A tyrosine stands out on a helical surface of SepF, a cell division protein from the Terrabacteria group, offering a binder both an aromatic ring and hydrogen-bonding partners. The binder here is a 114-residue nanobody.

Target sequence: MFGKRKKQERKIGSAFDRLLNYTFKKDEDMNTQLLDLADIVINNRPLLANFEEIASIGEVNHAISFLSGVVYALDGSVYRLGDETRLFATGKAFEDGTLKKYIKDFGIDE

Starting nanobody: QVQLQESGGGLVQAGGSLRLSCAASGSTGSFDIAGWYRQAPGKQREFVAISVLGENVYAGSVKGRFTISRDNAKNTVYLQMNSLEPEDTAVYYCNVAIGGDKYWGQGTQVTVSA

Here is the predicted structure of the unmutated complex.
Amino acid sequence: MFGKRKKQERKIGSAFDRLLNYTFKKDEDMNTQLLDLADIVINNRPLLANFEEIASIGEVNHAISFLSGVVYALDGSVYRLGDETRLFATGKAFEDGTLKKYIKDFGIDE
Amino acid sequence: QVQLQESGGGLVQAGGSLRLSCAASGSTGSFDIAGWYRQAPGKQREFVAISVLGENVYAGSVKGRFTISRDNAKNTVYLQMNSLEPEDTAVYYCNVAIGGDKYWGQGTQVTVSA
């Protein structure tokens, strides 16, 4: 069943292969987490950010607004992939097309 | 309409410092995002520094040497450049976002000699 998707040739080092999946931790300083992730994102590594552990809607909106501003400055975009999940990527990270395929397959555009 | 004017570029020896300014004129609100970019001859424009929501983010090649700052009362964004290296030679552009619109300056030349 799942083997059908594994028949496709994978691009080693593609934006999708380099994607960082990160869950924000409520017991760590939010600003420290955001600045560390911004450093990763500006180097054109896509970020799949999960906010499931953060109860404060205000903190989640701040984090999304900050990371959105970072990718916007680098001609990028933000995509919702779930209620508590966002994909952040720079324009350069989108160039090889692998992220657009991922978003098409799993994105929620509502 | 918003107009941006960069200043403070010039020729400096390696190890030296420069401070760039970017003043916005026209009917404007506060900057939502402010940033500096640079383009060296034969290269694509690259990110240098941005200020977003009171936090600053830097390209790895300038981190620890460059500092972005703002003076909102003067509608001006600055780039303090210390410990300059010949590889920092480029035309530097400011970019600001106000109300969802982006505005670019015309650029200022920075040349760092060995």

All structures and binding outcomes here are predicted, not measured. Residues are numbered sequentially along each chain, without an antibody numbering scheme.

That tyrosine, target Tyr72, initially meets binder Ile33, Gly100 and Lys102. The nanobody's CDR2 covers a patch around target Phe66, and its framework reaches target Asp39, Ile42, Ala73 and Leu74. Each design is made from and compared with the reference, the best design so far.

What does Lys102Trp in CDR3 do?

Prediction: Binding is expected to be far weaker. Lys102 lies against target Tyr72, hydrogen-bonds to its backbone and forms a salt bridge with Asp75. With tryptophan, the nanobody cannot be placed reliably, plausibly because a bulky, neutral ring cannot replace the charged amine.

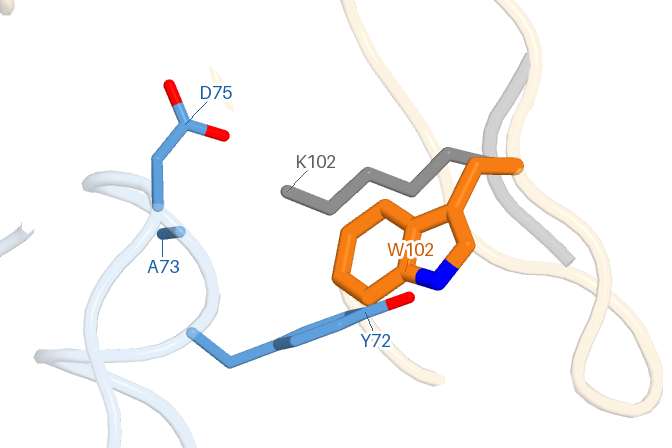
Lys102Trp overlaid on the reference pose, with the old side chain gray, the new one orange, and target Tyr72, Ala73 and Asp75 blue. Only one of the repeated predictions is pictured each time, with dashes for its possible hydrogen bonds; only those that persist from model to model count as bonds in the text.

How does Ala59Asn in CDR2 fare?

Prediction: It outperforms the start in silico and becomes the reference. Alanine only grazes target Ile42, and asparagine has no persistent target contact, so the contacts do not explain the gain.

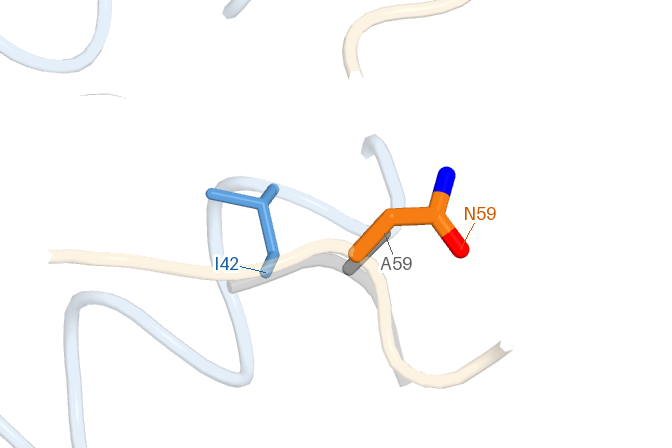
Ala59Asn near target Ile42.

What follows from Leu53Ser in CDR2?

Prediction: Computed affinity decreases. Leucine rests against target His62, Ser65 and Phe66. Serine keeps Phe66 and hydrogen-bonds to Ser65 but loses His62. In this background, the new bond apparently does not repay the lost nonpolar packing.

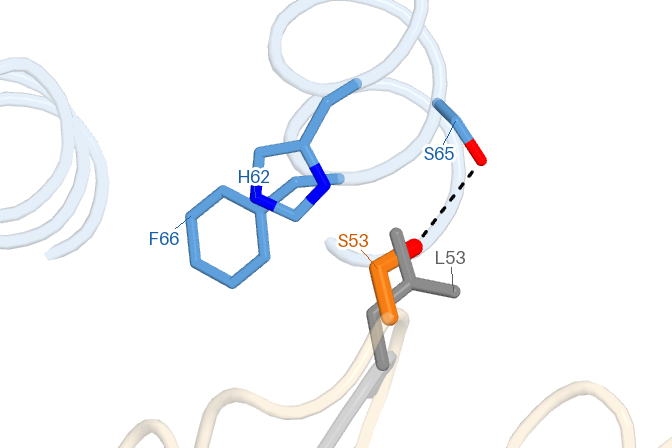
Leu53Ser with target His62, Ser65 and Phe66.

What happens with Ile33Tyr in CDR1?

Prediction: The modelled interface deteriorates. Isoleucine fits against target Gly69 and Tyr72, whereas tyrosine meets Ala73 instead. Glycine leaves a shallow patch on a helix, which a compact, branched side chain may cover better than a long ring.

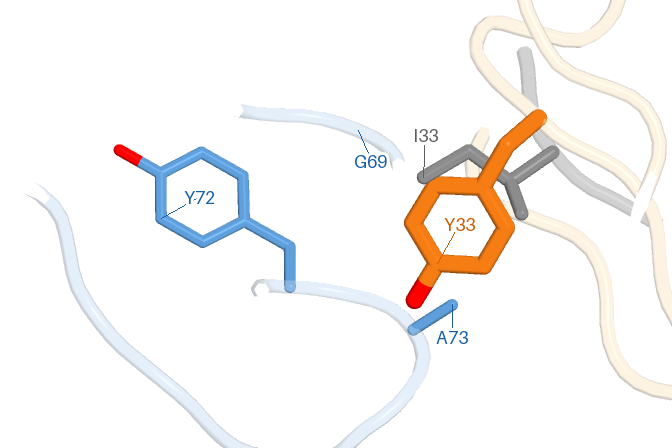
Ile33Tyr with target Gly69, Tyr72 and Ala73.

What is the effect of Gly100Arg in CDR3?

Prediction: The mutation is predicted to be neutral and is not kept. Both residues hydrogen-bond to target Tyr72 through their own backbone, an interaction that needs no particular side chain.

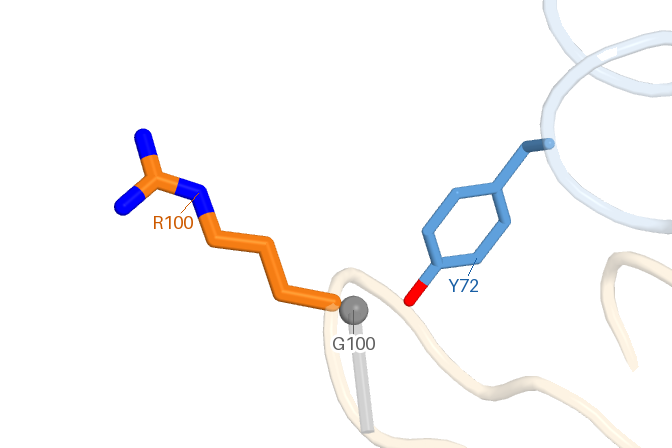
Gly100Arg beside target Tyr72.

How do Ile33Arg in CDR1 and Leu53Gln in CDR2 fare together?

Prediction: The pair greatly underperforms the reference in silico. Ile33 covers target Gly69 and Tyr72, and Leu53 covers His62, Ser65 and Phe66. With polar replacements at both positions, no dependable binding arrangement emerges. Lost hydrophobic packing is a likely cause, but the two effects cannot be separated.

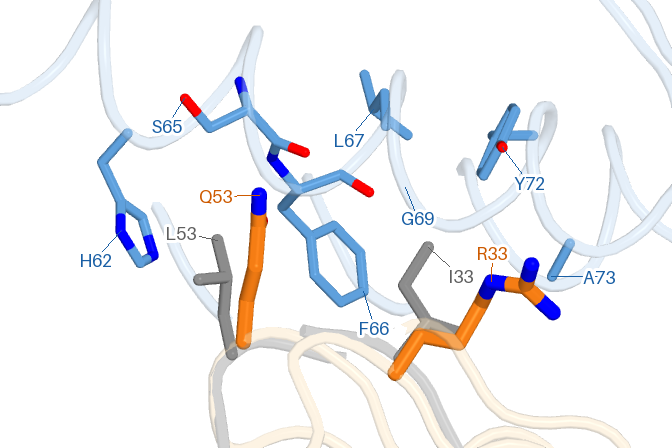
Ile33Arg and Leu53Gln overlaid on the reference pose, near target His62, Phe66, Gly69 and Tyr72.

What about Leu53Lys alone?

Prediction: Modelled binding is much weaker. The complex becomes uncertain, so no new contacts can be read. Lysine may bring a poorly compensated charge to the spot where leucine meets target His62, Ser65 and Phe66.

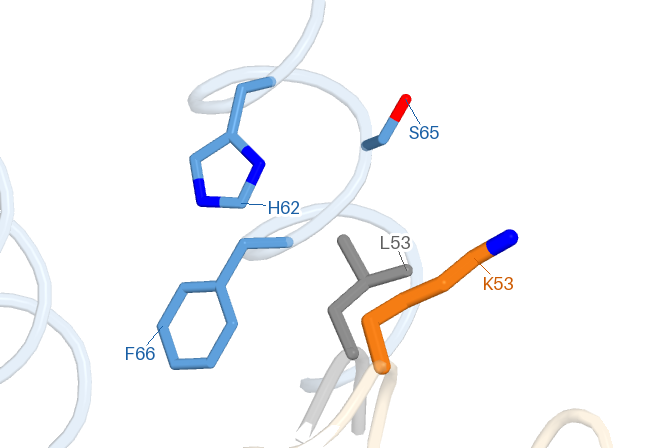
Leu53Lys superimposed on the reference pose beside target His62, Ser65 and Phe66.

What comes of combining Ile33Tyr with Asp101Ile in CDR3?

Prediction: The combination is predicted to be deleterious. Tyr33 touches target Tyr72 and Ala73 but gives up Gly69. Asp101 only brushes Tyr72, and Ile101 finds no lasting partner. Binder Gly100 also loses its backbone hydrogen bond to Tyr72. Since Ile33Tyr underperforms alone, it may account for the decline.

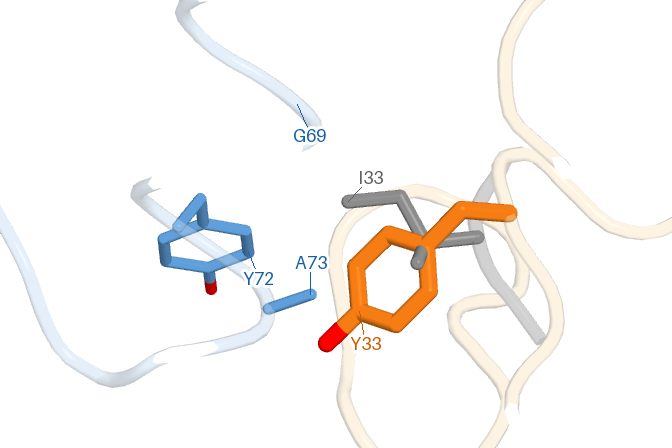
Ile33Tyr among target Gly69, Tyr72 and Ala73.

How does Gly100Ile compare with the reference?

Prediction: Computed affinity is essentially unchanged, and glycine stays. The backbone bond to target Tyr72 persists. Elsewhere, binder Glu55 gains contact with target Leu35, without evident benefit.

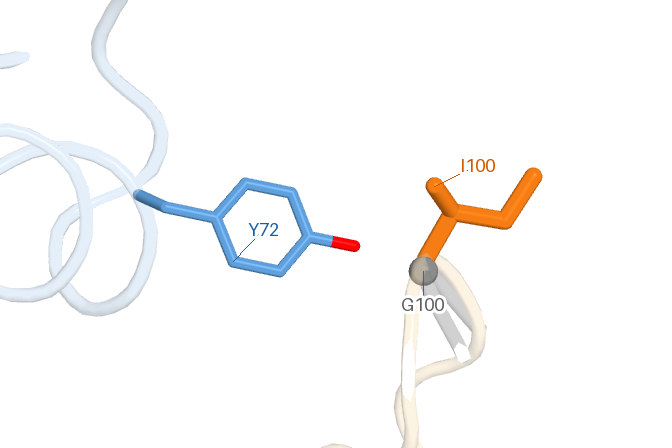
Gly100Ile next to target Tyr72.

What does Ile50Tyr in CDR2 do?

Prediction: The modelled interface deteriorates sharply. Isoleucine sits on target Val70 and Ala73, while the tyrosine design has no trustworthy placement. This closely packed, nonpolar spot probably lacks room for a hydroxyl-tipped ring.

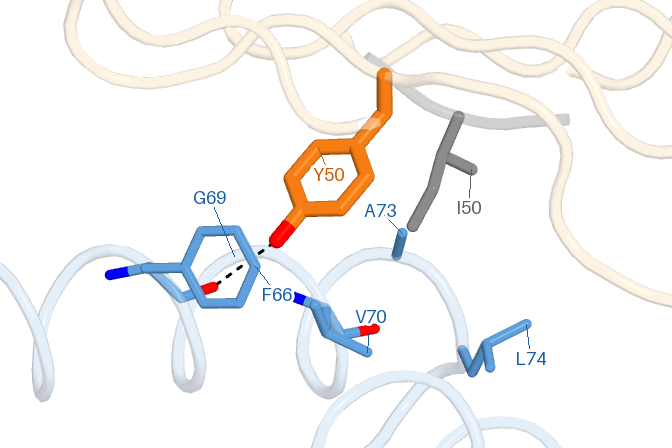
Ile50Tyr with target Phe66, Gly69, Val70, Ala73 and Leu74.

And Gly100Asp, which adds a negative charge to CDR3?

Prediction: It performs on a par with the reference in silico and is not adopted. Aspartate preserves the backbone bond to target Tyr72, as arginine and isoleucine do, suggesting that side-chain chemistry matters little here.

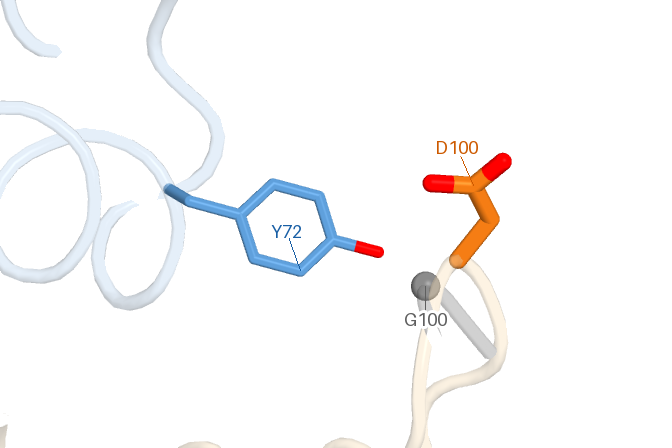
Gly100Asp alongside target Tyr72.

What if Ile50Glu accompanies Gly100Asp?

Prediction: Expected affinity decreases steeply. No reliable complex forms in the model, so the packing on target Val70 and Ala73 and the bond to Tyr72 cannot be traced. Because Gly100Asp alone is neutral, Ile50Glu is the likely cause, perhaps through the cost of burying a carboxylate.

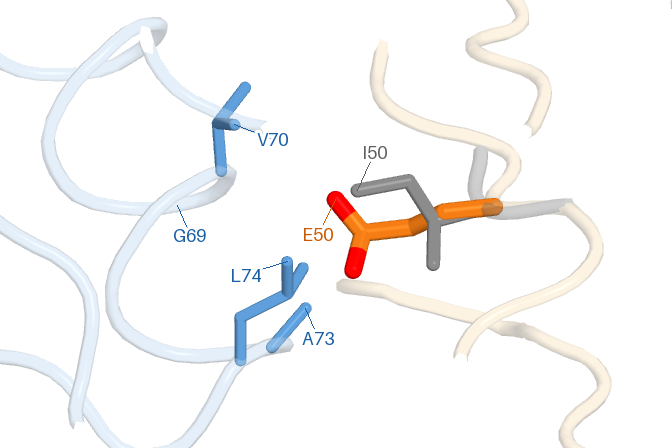
Ile50Glu overlaid on the reference pose with target Gly69, Val70, Ala73 and Leu74.

How does Val57Glu in CDR2 turn out?

Prediction: It is predicted to be strongly deleterious. In the reference, valine nestles against target Ala38, Ile42 and Phe66. Glutamate leaves the binding mode unresolved. Its charge probably suits neither this nonpolar patch nor the nearby target Asp39.

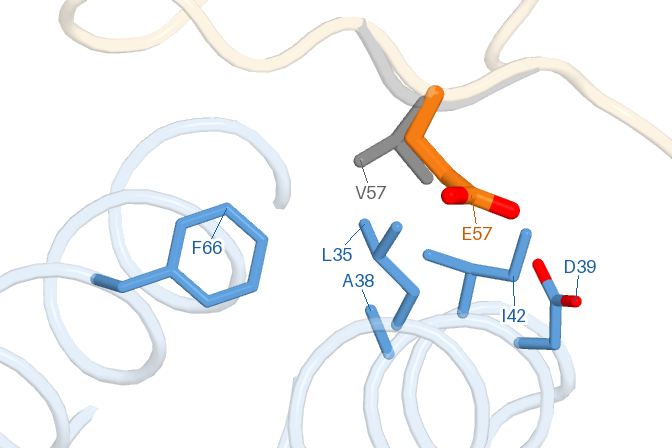
Val57Glu superimposed on the reference pose near target Ala38, Asp39, Ile42 and Phe66.

What results from Leu53Gly together with Gly100Asn?

Prediction: Computed binding is far weaker. The model settles on no convincing orientation. Glycine removes the side chain that meets target His62, Ser65 and Phe66, and may loosen CDR2. That seems the likelier cause, since other residues at binder position 100 keep the bond to Tyr72, though neither mutation is tested alone.

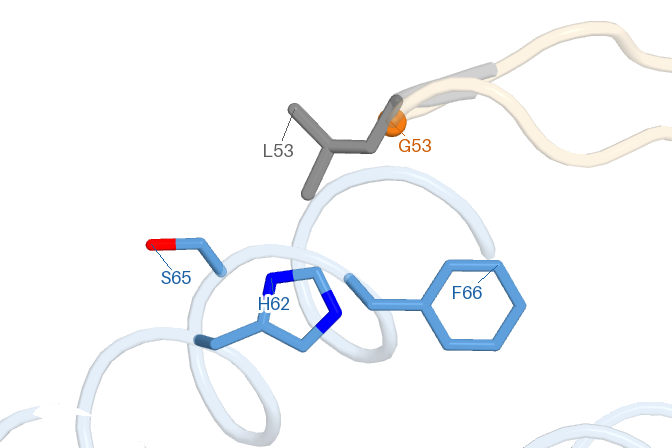
Leu53Gly with target His62, Ser65 and Phe66.

How does the aromatic mutation Leu53Phe fare?

Prediction: This design underperforms in silico. Phenylalanine retains target Ser65 and Phe66 but loses leucine's contact with His62. Hydrophobicity alone seems insufficient here, and shape may also count.

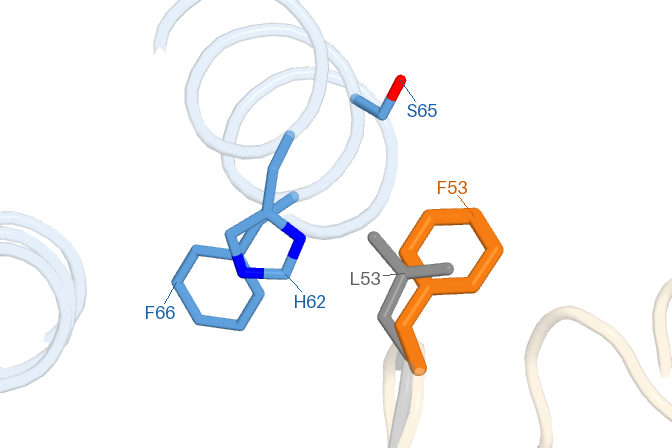
Leu53Phe beside target His62, Ser65 and Phe66.

What happens with Glu55Leu in CDR2?

Prediction: The modelled interface improves, and Glu55Leu joins Ala59Asn in the reference. Glutamate touches only target Phe66, whereas leucine also reaches Asn31 and Leu35. Exchanging a charge for a nonpolar side chain plausibly extends the hydrophobic interface.

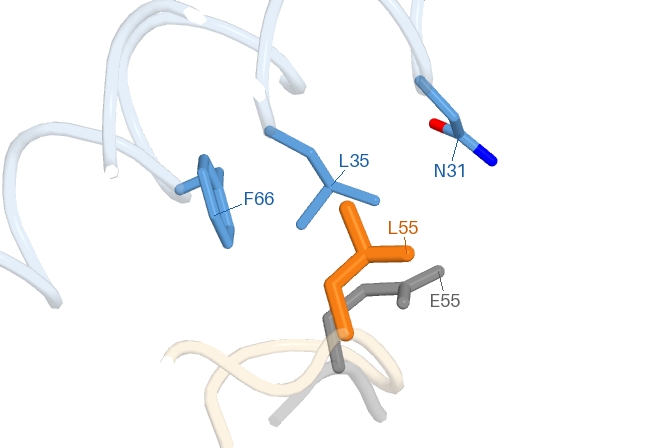
Glu55Leu with target Asn31, Leu35 and Phe66.

What is the effect of Ile50Leu?

Prediction: The mutation is predicted to be neutral, so isoleucine remains. Leucine keeps target Ala73 but loses Val70, and binder Ile33 loses contact with target Tyr72. Similar size and nonpolar character may explain why leucine is tolerated where tyrosine and glutamate appear not to be.

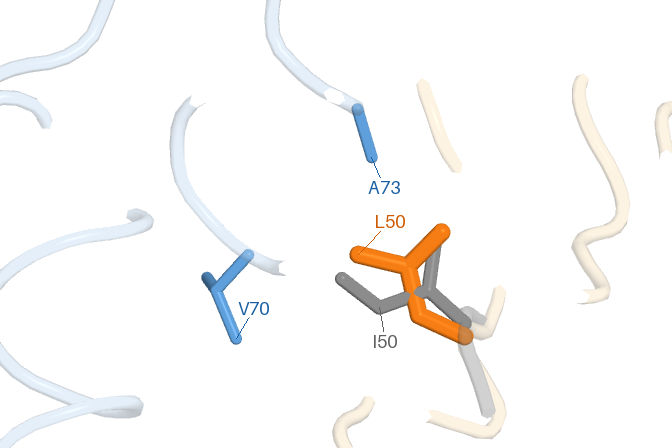
Ile50Leu near target Val70 and Ala73.

What do Leu53Ser in CDR2 and Asp101Glu in CDR3 do together?

Prediction: Computed affinity increases, and both mutations are carried forward. Ser53 keeps target Phe66 but gives up His62 and Ser65. Glu101 makes no stable contact, where aspartate skims Tyr72. Binder Ile50 also trades target Val70 for Leu74. These contacts do not readily explain the gain. Leu53Ser alone underperforms in the earlier background, so its effect may depend on Leu55 or Glu101, and neither new mutation can take sole credit.

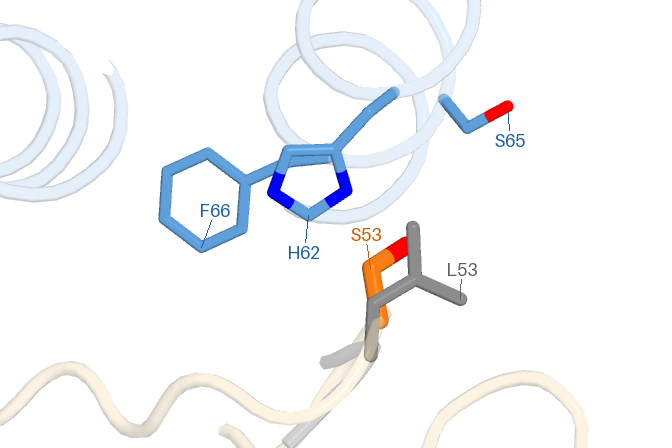
Leu53Ser alongside target His62, Ser65 and Phe66.

The best design overall carries Leu53Ser, Glu55Leu, Ala59Asn and Asp101Glu. It far outperforms the start in silico, and its interface is modelled with confidence.

Final sequence: QVQLQESGGGLVQAGGSLRLSCAASGSTGSFDIAGWYRQAPGKQREFVAISVSGLNVYNGSVKGRFTISRDNAKNTVYLQMNSLEPEDTAVYYCNVAIGGEKYWGQGTQVTVSA

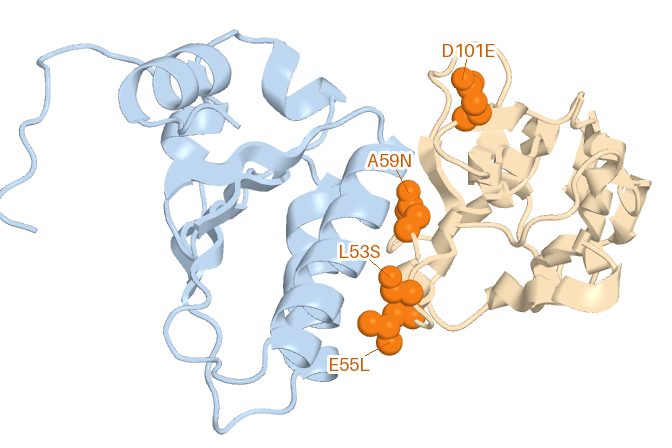
The final complex, with SepF pale blue, the nanobody pale orange and the mutated side chains as orange spheres.

For this target, the predictions favor moderately sized aliphatic side chains across the helical face. Binder Ile33 covers target Gly69 and Tyr72, and isoleucine or leucine at position 50 covers Ala73. Binder Leu55 spans target Asn31, Leu34, Leu35 and Phe66, while Val57 meets Ala38, Ile42 and Phe66.

They also favor keeping binder Lys102 against target Tyr72 and Asp75, whereas position 100 works through its backbone and accepts varied side chains. Framework contacts persist but are untested by mutation: binder Tyr37 hydrogen-bonds to the target Ala73 backbone, Phe47 lies on Ile42 and Leu74, and Lys63 pairs with Asp39. Binder position 53 depends on context, with leucine preferred at first and serine succeeding alongside Leu55 and Glu101.

The binder changes that the predictions disfavor are aromatic rings at positions 33, 50, 53 and 102, acidic side chains at 50 and 57, and lysine or probably glycine at 53.